User: The target is a DUF6984 family protein from Bacteroidota.

Target sequence: MEHLMLVEFMERNRRITKDEGRLLEFLIEKSSLEVPENWKDILVVSPMDDGGMGSLSLSLPPYDNENHSFGREVSTCNFLDSDGVLVIASLYLDENDRLFELDMWKVDFQPLLKIPDKFNENEWEKT

Starting nanobody, numbered sequentially along the chain: QVQLQESGGGLVQPGGSLRLSCAASGTIDRFNARGWYRQAPGKERELVASIDPYGVTNYAESVEGRFTISRDNVKNTLYLQMNSLKPEDTAMYYCRDKRDSSWGQGTQVTVSS

Here is the predicted structure of the unmutated complex.
Amino acid sequence: MEHLMLVEFMERNRRITKDEGRLLEFLIEKSSLEVPENWKDILVVSPMDDGGMGSLSLSLPPYDNENHSFGREVSTCNFLDSDGVLVIASLYLDENDRLFELDMWKVDFQPLLKIPDKFNENEWEKT
Amino acid sequence: QVQLQESGGGLVQPGGSLRLSCAASGTIDRFNARGWYRQAPGKERELVASIDPYGVTNYAESVEGRFTISRDNVKNTLYLQMNSLKPEDTAMYYCRDKRDSSWGQGTQVTVSS
Repeated sequence: MEHLMLVEFMERNRRITKDEGRLLEFLIEKSSLEVPENWKDILVVSPMDDGGMGSLSLSLPPYDNENHSFGREVSTCNFLDSDGVLVIASLYLDENDRLFELDMWKVDFQPLLKIPDKFNENEWEKT
Repeated sequence: QVQLQESGGGLVQPGGSLRLSCAASGTIDRFNARGWYRQAPGKERELVASIDPYGVTNYAESVEGRFTISRDNVKNTLYLQMNSLKPEDTAMYYCRDKRDSSWGQGTQVTVSS
């Protein structure tokens, strides 16, 4: 289906940006998940319909995550957006323990402005 | 897809209290952040409170200290406890799941003397 037939302004099935790569790398390292060394080059992402908060569906070839479902959360972090609003980011795997989703929640539900250089550990993860 | 149904609105005097409920149904494979919005006649919808699965909350300044958002993950229900209600809280109230781009019917809250 042509993307131009829908009111959709975000590119589907694209490569990650540098900022997205930095965030995903942080979350993947925290998870101890094994990924190919070239994962940043081959990971396919699509923006999710969350009001522009930056959530992504994730697909690491050769695996296709279409028609797969949420399995579990493996890591989280937080950061402040450039407007000072808290964002919580979470890494999800599907039911087969493959990369599935980056969930981004900006707490005021407004669009994400900028992924920063550094990320913080969440309270429930400190022990 | 999650389907949401608001309830618990009504007519109340200034200073009174109401508790809104938002029951979630449909296919629920994860818990997303959820929030309460309100829309007064002639105004844009505004977020008044939000909460995530870990209990992280956010409130609009106009309601902070008076409203409390909570969730019951077993019942898959979102709540808004509204205390010290004021006439300016009069609005249609809607709940929203972070992933849901559509709006339900809402529940009317009317605060009048």

Advisor: Every structure and outcome here is a prediction, and none draws on binding measurements.

User: What does p.Gly35Ile do? The binder's Gly35, in CDR1, only grazes the target's Phe109.

Advisor: The mutant is predicted to bind far worse than the starting design, which stays the template. No reliable pose emerges, so its contacts are unknown. Glycine has no side chain, and a branched isoleucine may simply not fit beside Phe109.

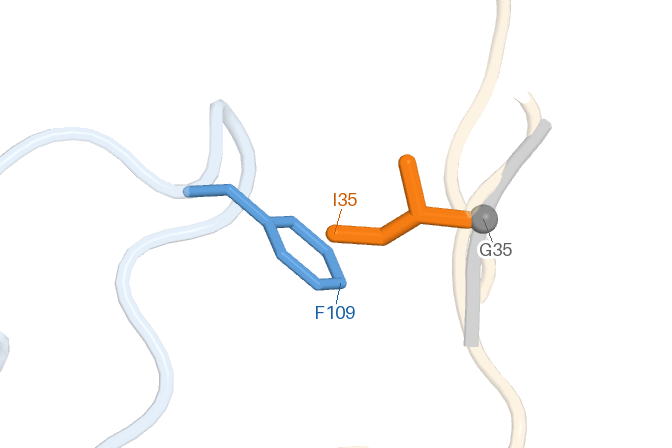
The edit p.Gly35Ile near target Phe109, overlaid on the earlier pose, with the old residue in gray, the new in orange and the target in blue. The close-ups each come from a single predicted structure, whose polar contacts are dashed; some don't hold up in repeat predictions, and the text doesn't count them.

User: And p.Lys98Asp, in CDR3? The binder's Lys98 forms salt bridges with target Asp50 and Asp103, hydrogen bonds to Ser55 and the Met104 backbone, and lies against Met53, Trp105 and Phe109.

Advisor: It underperforms the template in silico by a wide margin and cannot be placed on the target with confidence. The edit would put a negative charge beside two target aspartates, so repulsion is a likely cause.

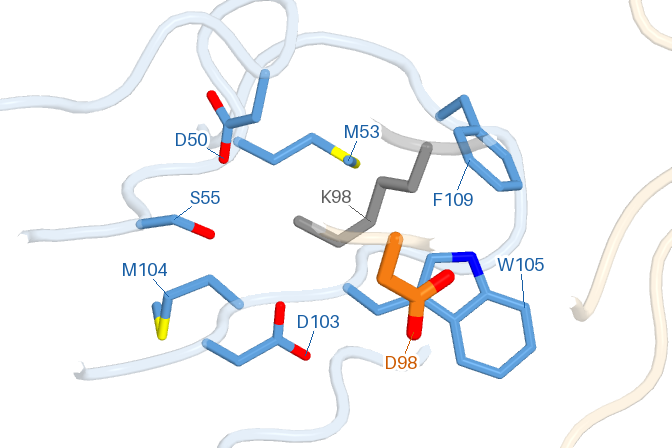
The edit p.Lys98Asp with target Asp50, Met53, Ser55, Asp103, Met104, Trp105 and Phe109.

User: The binder's Phe31, in CDR1, has no stable contact with the target. What about p.Phe31Tyr?

Advisor: Predicted binding is about the same, and the template keeps Phe31. The tyrosine just brushes target Tyr92. Adding a hydroxyl to a ring that is hardly engaged seems to offer little.

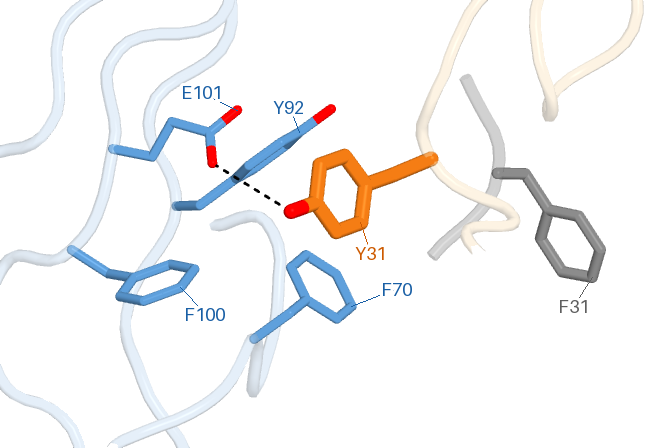
The edit p.Phe31Tyr with target Phe70, Tyr92, Phe100 and Glu101.

User: How does p.Phe31Pro fare, replacing that same unengaged phenylalanine?

Advisor: This mutant is predicted to bind better and becomes the template. Pro31 nestles against target Phe70 and Tyr92, and its backbone hydrogen bonds to Tyr92. The binder's Arg30 also gains contact with target Phe100, while its Ala33 and Tyr37 reach target Phe109. Replacing the bulky ring may let CDR1 settle closer, though the contacts alone don't establish the cause.

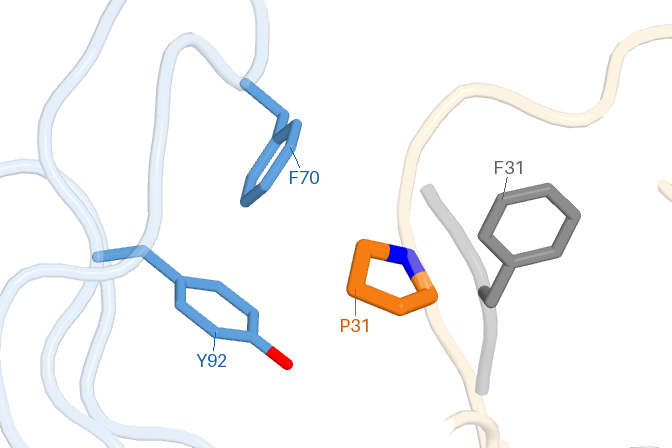
The edit p.Phe31Pro with target Phe70 and Tyr92.

User: What happens with p.Ile51Leu? The binder's Ile51, in CDR2, makes only glancing contact with target Trp105.

Advisor: It underperforms in silico, so Ile51 stays. Leucine skims Trp105 in much the same way, and the binder's Asn58 even gains a hydrogen bond to the backbone of target Val107. The contacts don't explain the loss; isoleucine's shape may better support the nanobody's own fold.

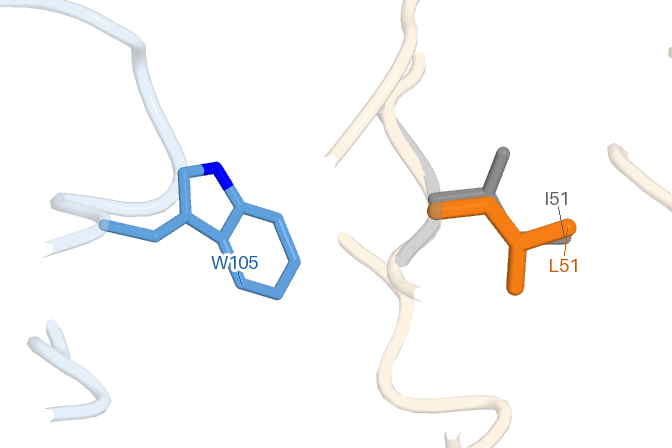
The edit p.Ile51Leu with target Trp105.

User: The binder's Asp97, in CDR3, has just a faint contact with target Phe109. What does p.Asp97Lys do?

Advisor: The mutant is predicted to bind much worse, with no dependable pose, and is set aside. So slight a contact can't account for that. Perhaps the aspartate helps shape CDR3, and a long side chain of opposite charge disturbs the loop.

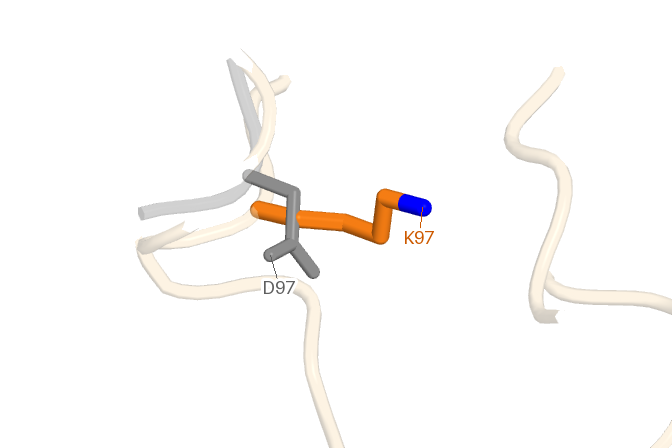
The edit p.Asp97Lys, with no target residue near enough to be drawn.

User: In CDR2, the binder's Asp52 rests against target Trp105. What about p.Asp52Glu?

Advisor: It heavily underperforms the template in silico. Glu52 no longer rests on Trp105, and its charge comes close to target Glu73. The binder's Val56 loses Trp105 too. The extra carbon probably pushes one carboxylate toward another while unsettling the packing around the tryptophan.

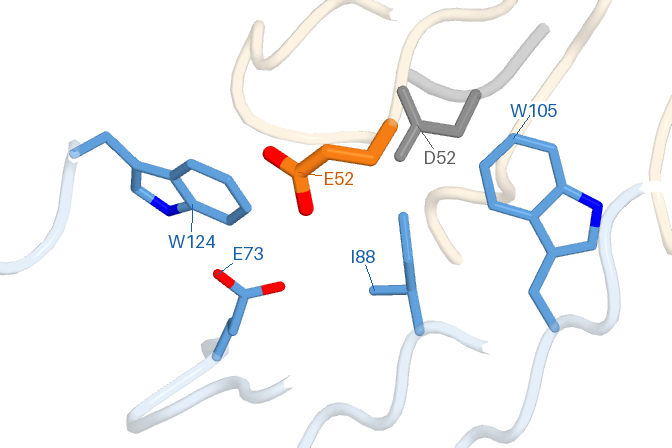
The edit p.Asp52Glu with target Glu73, Ile88, Trp105 and Trp124.

User: And p.Asp52Asn, at the same spot against target Trp105?

Advisor: This one outperforms the template in silico and replaces it, so Pro31 and Asn52 are both carried forward. Asn52 keeps the Trp105 contact, although the binder's Ala33 slips off target Phe109. Asparagine is about the size of aspartate but neutral, which likely suits a partly hydrophobic site near the target's acidic Glu73.

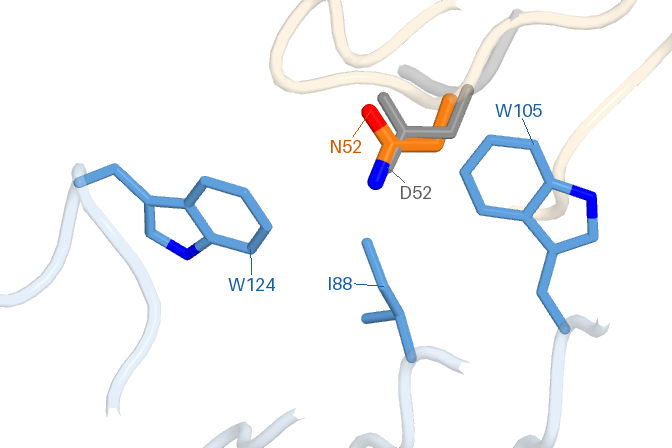
The edit p.Asp52Asn with target Ile88, Trp105 and Trp124.

User: What of p.Lys98Ser? The binder's lysine still pairs with target Asp50 and Asp103, hydrogen bonds to Ser55 and Met104, and touches Met53, Trp105 and Phe109.

Advisor: The mutant is level with the template in silico, and Lys98 is retained. Serine keeps only the Phe109 contact, while the binder's Arg30 picks up target Tyr92. The lysine's many interactions may barely repay the cost of taking its charge out of water. That suggests the aspartate tried here suffers from its negative charge more than from the missing lysine.

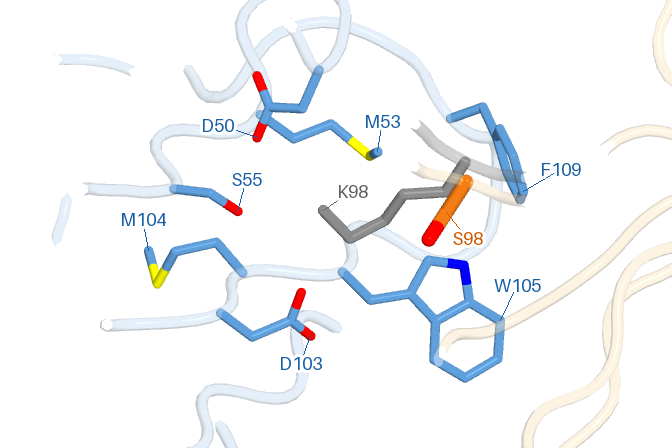
The edit p.Lys98Ser with target Asp50, Met53, Ser55, Asp103, Met104, Trp105 and Phe109.

User: The binder's Pro31 sits against target Phe70 and Tyr92. How does p.Pro31Met compare?

Advisor: Predicted binding is essentially unchanged, and the template keeps proline. Met31 makes no lasting target contact, and the binder's Arg30 loses target Phe100. Proline's contacts therefore look dispensable. Its earlier gain may owe more to removing the aromatic ring, which tyrosine retains and methionine lacks.

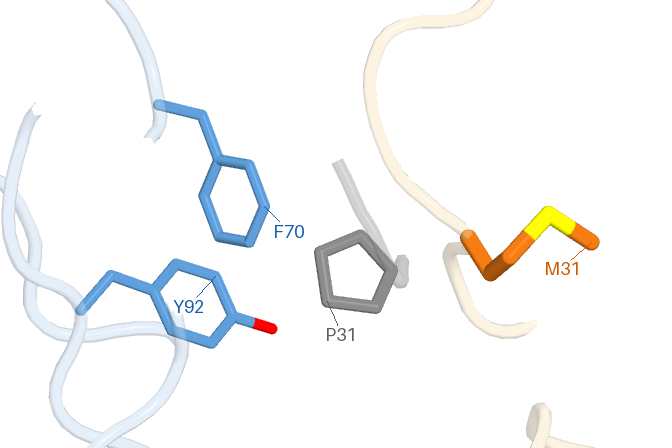
The edit p.Pro31Met with target Phe70 and Tyr92.

User: What does p.Tyr54Val do? The binder's Tyr54, in CDR2, hydrogen bonds to target Glu73 and lies against both Glu73 and Trp124.

Advisor: It is predicted to bind worse, so Tyr54 stays. Valine holds no steady contact with the target. It is probably too short to reach Trp124, and it has no hydroxyl to offer Glu73.

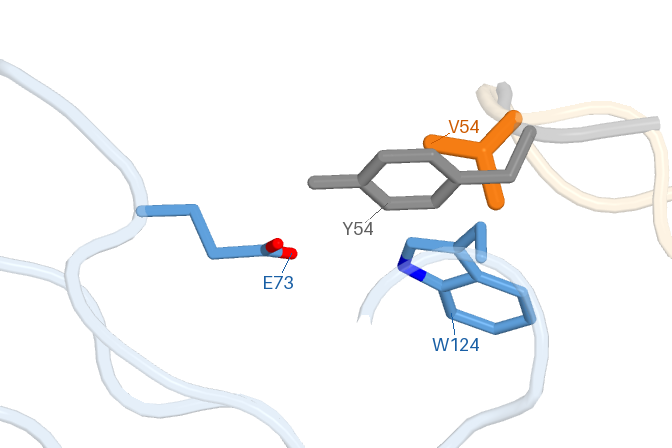
The edit p.Tyr54Val with target Glu73 and Trp124.

User: The binder's Val56, also in CDR2, is tucked against target Ile88, Trp105 and Trp124. What about p.Val56Asn?

Advisor: The mutant underperforms badly in silico and is dropped. Asn56 touches both tryptophans but not Ile88. The binder's Ala33 regains target Phe109, yet its Tyr37 loses Phe109, its Tyr54 loses Trp124 and its Lys98 loses Trp105. A polar amide likely fits poorly in this hydrophobic patch, with effects that spread across the interface.

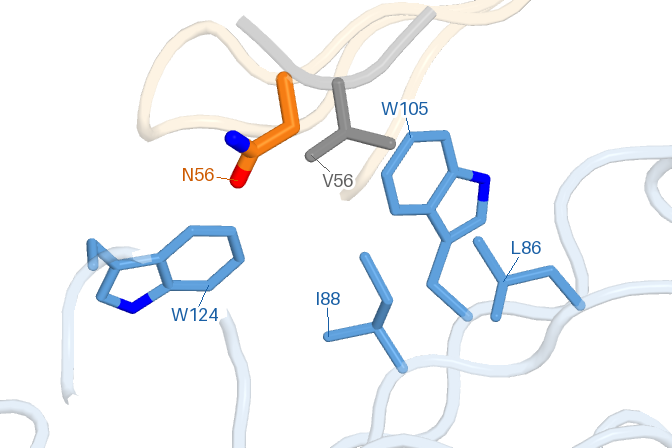
The edit p.Val56Asn with target Leu86, Ile88, Trp105 and Trp124.

User: In CDR1, the binder's Ala33 touches target Trp105. What comes of p.Ala33Val?

Advisor: It is predicted to bind better, and Val33 joins Pro31 and Asn52 in the template. Valine contacts both Trp105 and Phe109 of the target, and the binder's Ser50 now meets Trp105 as well. The two added methyl groups plausibly fill space between the aromatic rings.

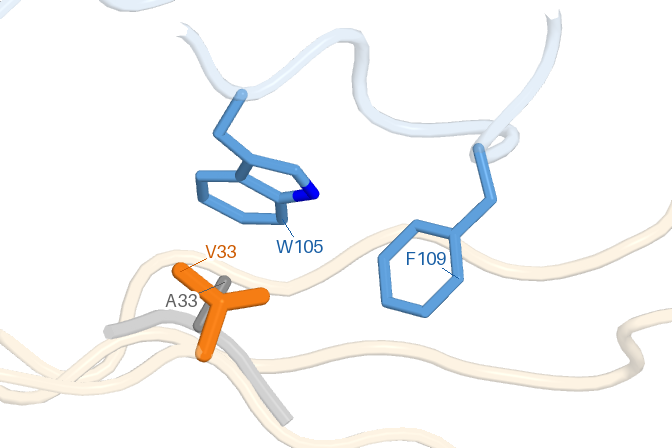
The edit p.Ala33Val with target Trp105 and Phe109.

User: And p.Tyr54Phe? The binder's tyrosine still hydrogen bonds to target Glu73 and leans on Glu73 and Trp124.

Advisor: This mutant is predicted to bind far worse, leaving the template as it is. Phe54 lies against target Phe70, Glu73 and Tyr92, with neither the hydrogen bond nor the Trp124 contact. The binder's Arg30 trades target Phe70 for Met48, its Asn58 gains Trp105, and its Ser50 and Asn58 both lose their hydrogen bonds to the target's Val107 backbone. Together with the valine result, this suggests that the hydroxyl anchors CDR2, and that a ring without it drifts into a less favorable position.

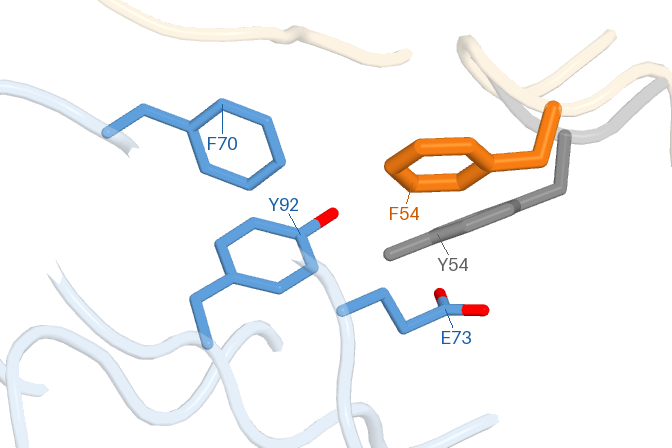
The edit p.Tyr54Phe with target Phe70, Glu73 and Tyr92, the earlier binder overlaid on the new pose.

User: The binder's Asn52 rests on target Trp105. How does p.Asn52Arg do?

Advisor: It underperforms sharply in silico, so Asn52 remains. Arginine forms a salt bridge with target Glu73, hydrogen bonds to Ser90 and touches Ile88, Trp105 and Trp124. However, the binder's Tyr54 loses both its Glu73 hydrogen bond and its Trp124 contact. Arginine appears to displace a more valuable neighbor, and with glutamate also faring poorly, this site seems to favor a short, neutral residue.

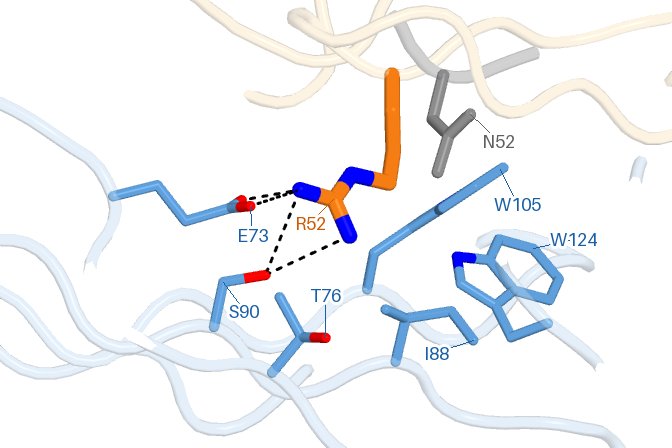
The edit p.Asn52Arg with target Glu73, Thr76, Ile88, Ser90, Trp105 and Trp124.

User: What about p.Arg30Asn? The binder's Arg30, in CDR1, forms a salt bridge with target Glu101 and lies along Phe70 and Phe100.

Advisor: Predicted binding is much worse, and the edit is not kept. Asn30 retains only Phe70, and the binder's Ser50 comes away from target Trp105. Asparagine presumably lacks both the charge to pair with Glu101 and the length to span the two rings.

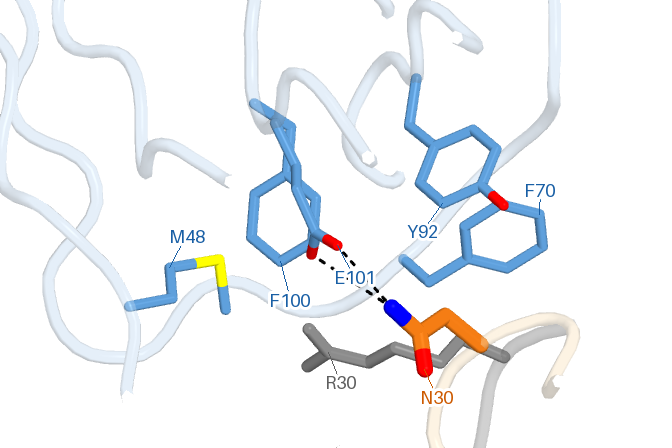
The edit p.Arg30Asn with target Met48, Phe70, Tyr92, Phe100 and Glu101.

User: What does p.Val56Gln do, where the binder's valine meets target Ile88, Trp105 and Trp124?

Advisor: The mutant underperforms the template in silico, and Val56 stays. Like asparagine, glutamine keeps the two tryptophans and loses Ile88. Both results point to a preference for a nonpolar side chain here, though glutamine's longer, more flexible chain may accommodate the amide with less disruption.

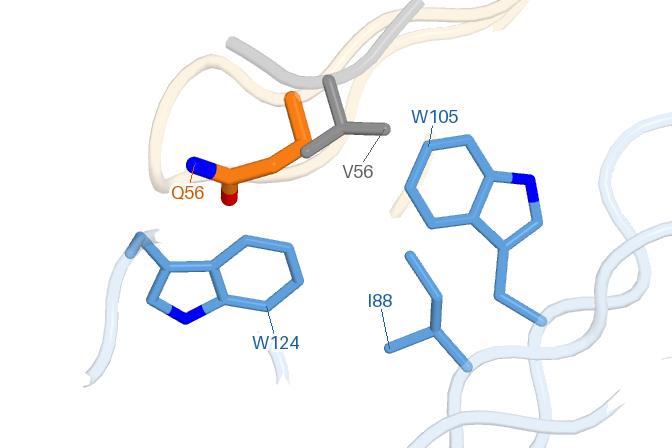
The edit p.Val56Gln with target Ile88, Trp105 and Trp124.

User: The binder's Val33 contacts target Trp105 and Phe109. What happens with p.Val33Pro?

Advisor: It is predicted to bind worse, so the template keeps valine. Pro33 touches only Trp105, while the binder's Tyr37 loses target Phe109 and its Ser50 loses Trp105. Proline seems not to fill the space between the rings as valine does, and it may also strain the backbone.

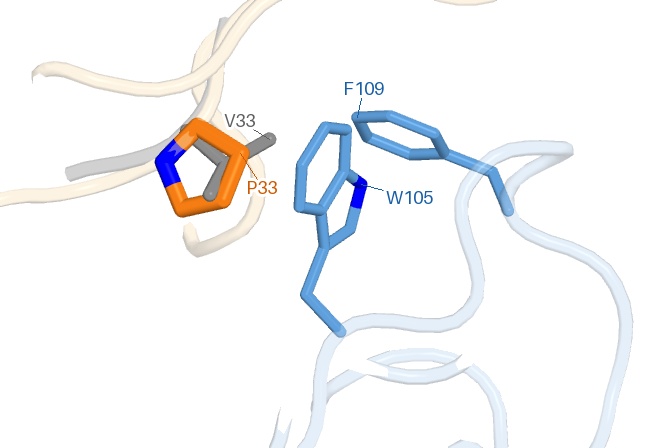
The edit p.Val33Pro with target Trp105 and Phe109.

User: And p.Ser50Tyr? The binder's Ser50, in CDR2, hydrogen bonds to the backbone of target Val107 and sits against Trp105 and Phe109.

Advisor: This mutant underperforms by a large margin in silico and is not adopted. The nanobody takes a different pose, in which Tyr50 touches target Ile88, Trp105 and Trp124 and hydrogen bonds to Glu123. The ring is probably too large for serine's snug site, and its new contacts don't appear to make up for the shift.

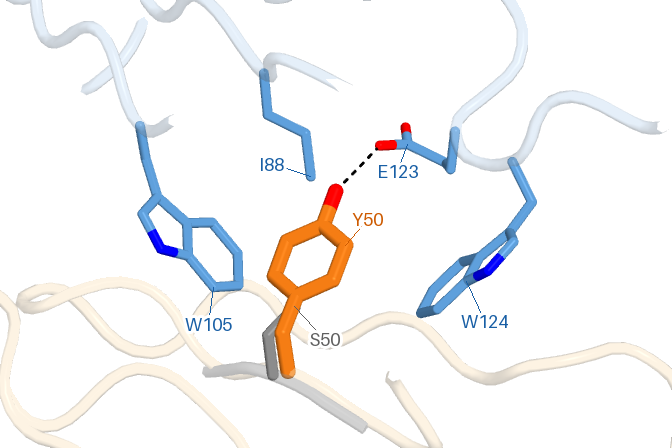
The edit p.Ser50Tyr with target Ile88, Trp105, Glu123 and Trp124, the earlier binder overlaid on the new pose.

User: Which design comes out best overall?

Advisor: The template carrying p.Phe31Pro, p.Ala33Val and p.Asp52Asn. It is predicted to bind far better than the starting nanobody, and its interface is modelled with confidence.

Its sequence is: QVQLQESGGGLVQPGGSLRLSCAASGTIDRPNVRGWYRQAPGKERELVASINPYGVTNYAESVEGRFTISRDNVKNTLYLQMNSLKPEDTAMYYCRDKRDSSWGQGTQVTVSS

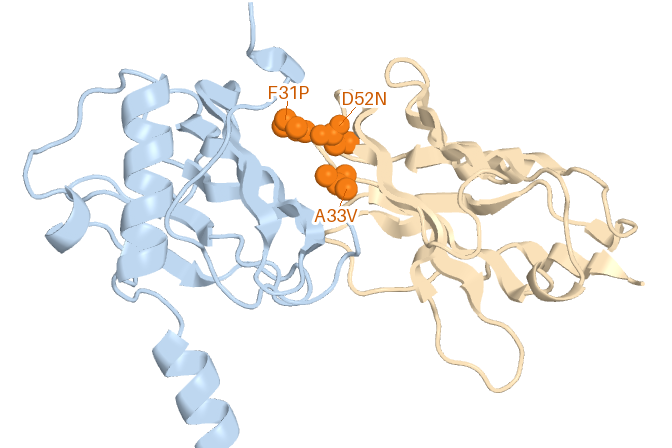
The whole final complex, with the target in pale blue, the binder in pale orange and the side chains that differ from the start as orange spheres.

User: What does this target want from a binder?

Advisor: The predictions favor a close, largely hydrophobic fit around the target's Trp105, Phe109, Ile88 and Trp124. On the binder, that means compact nonpolar side chains at Val33 and Val56, a short neutral one at Asn52, and a small one at Ser50, which hydrogen bonds to the target's Val107 backbone. The binder's Tyr37, Leu47 and Asn58 add contacts along target Val107 to Phe109, but go untested.

Two polar anchors on the binder look important: Tyr54, whose hydroxyl meets target Glu73, and Arg30, whose long, positive side chain reaches target Glu101. The binder's Lys98 and the untested Arg99 also pair with target acids, although serine does about as well at 98. At binder position 31, proline and methionine fare alike, and the aromatic residues appear less suitable.

The predictions disfavor negative charge at binder positions 52 and 98, amides at 56, proline at 33, and bulky replacements at 35, 50 and 52. They also favor leaving the binder's Ile51 and Asp97 alone, little as these touch the target. Extra contacts are not expected to help when they displace Tyr54 or shift the pose.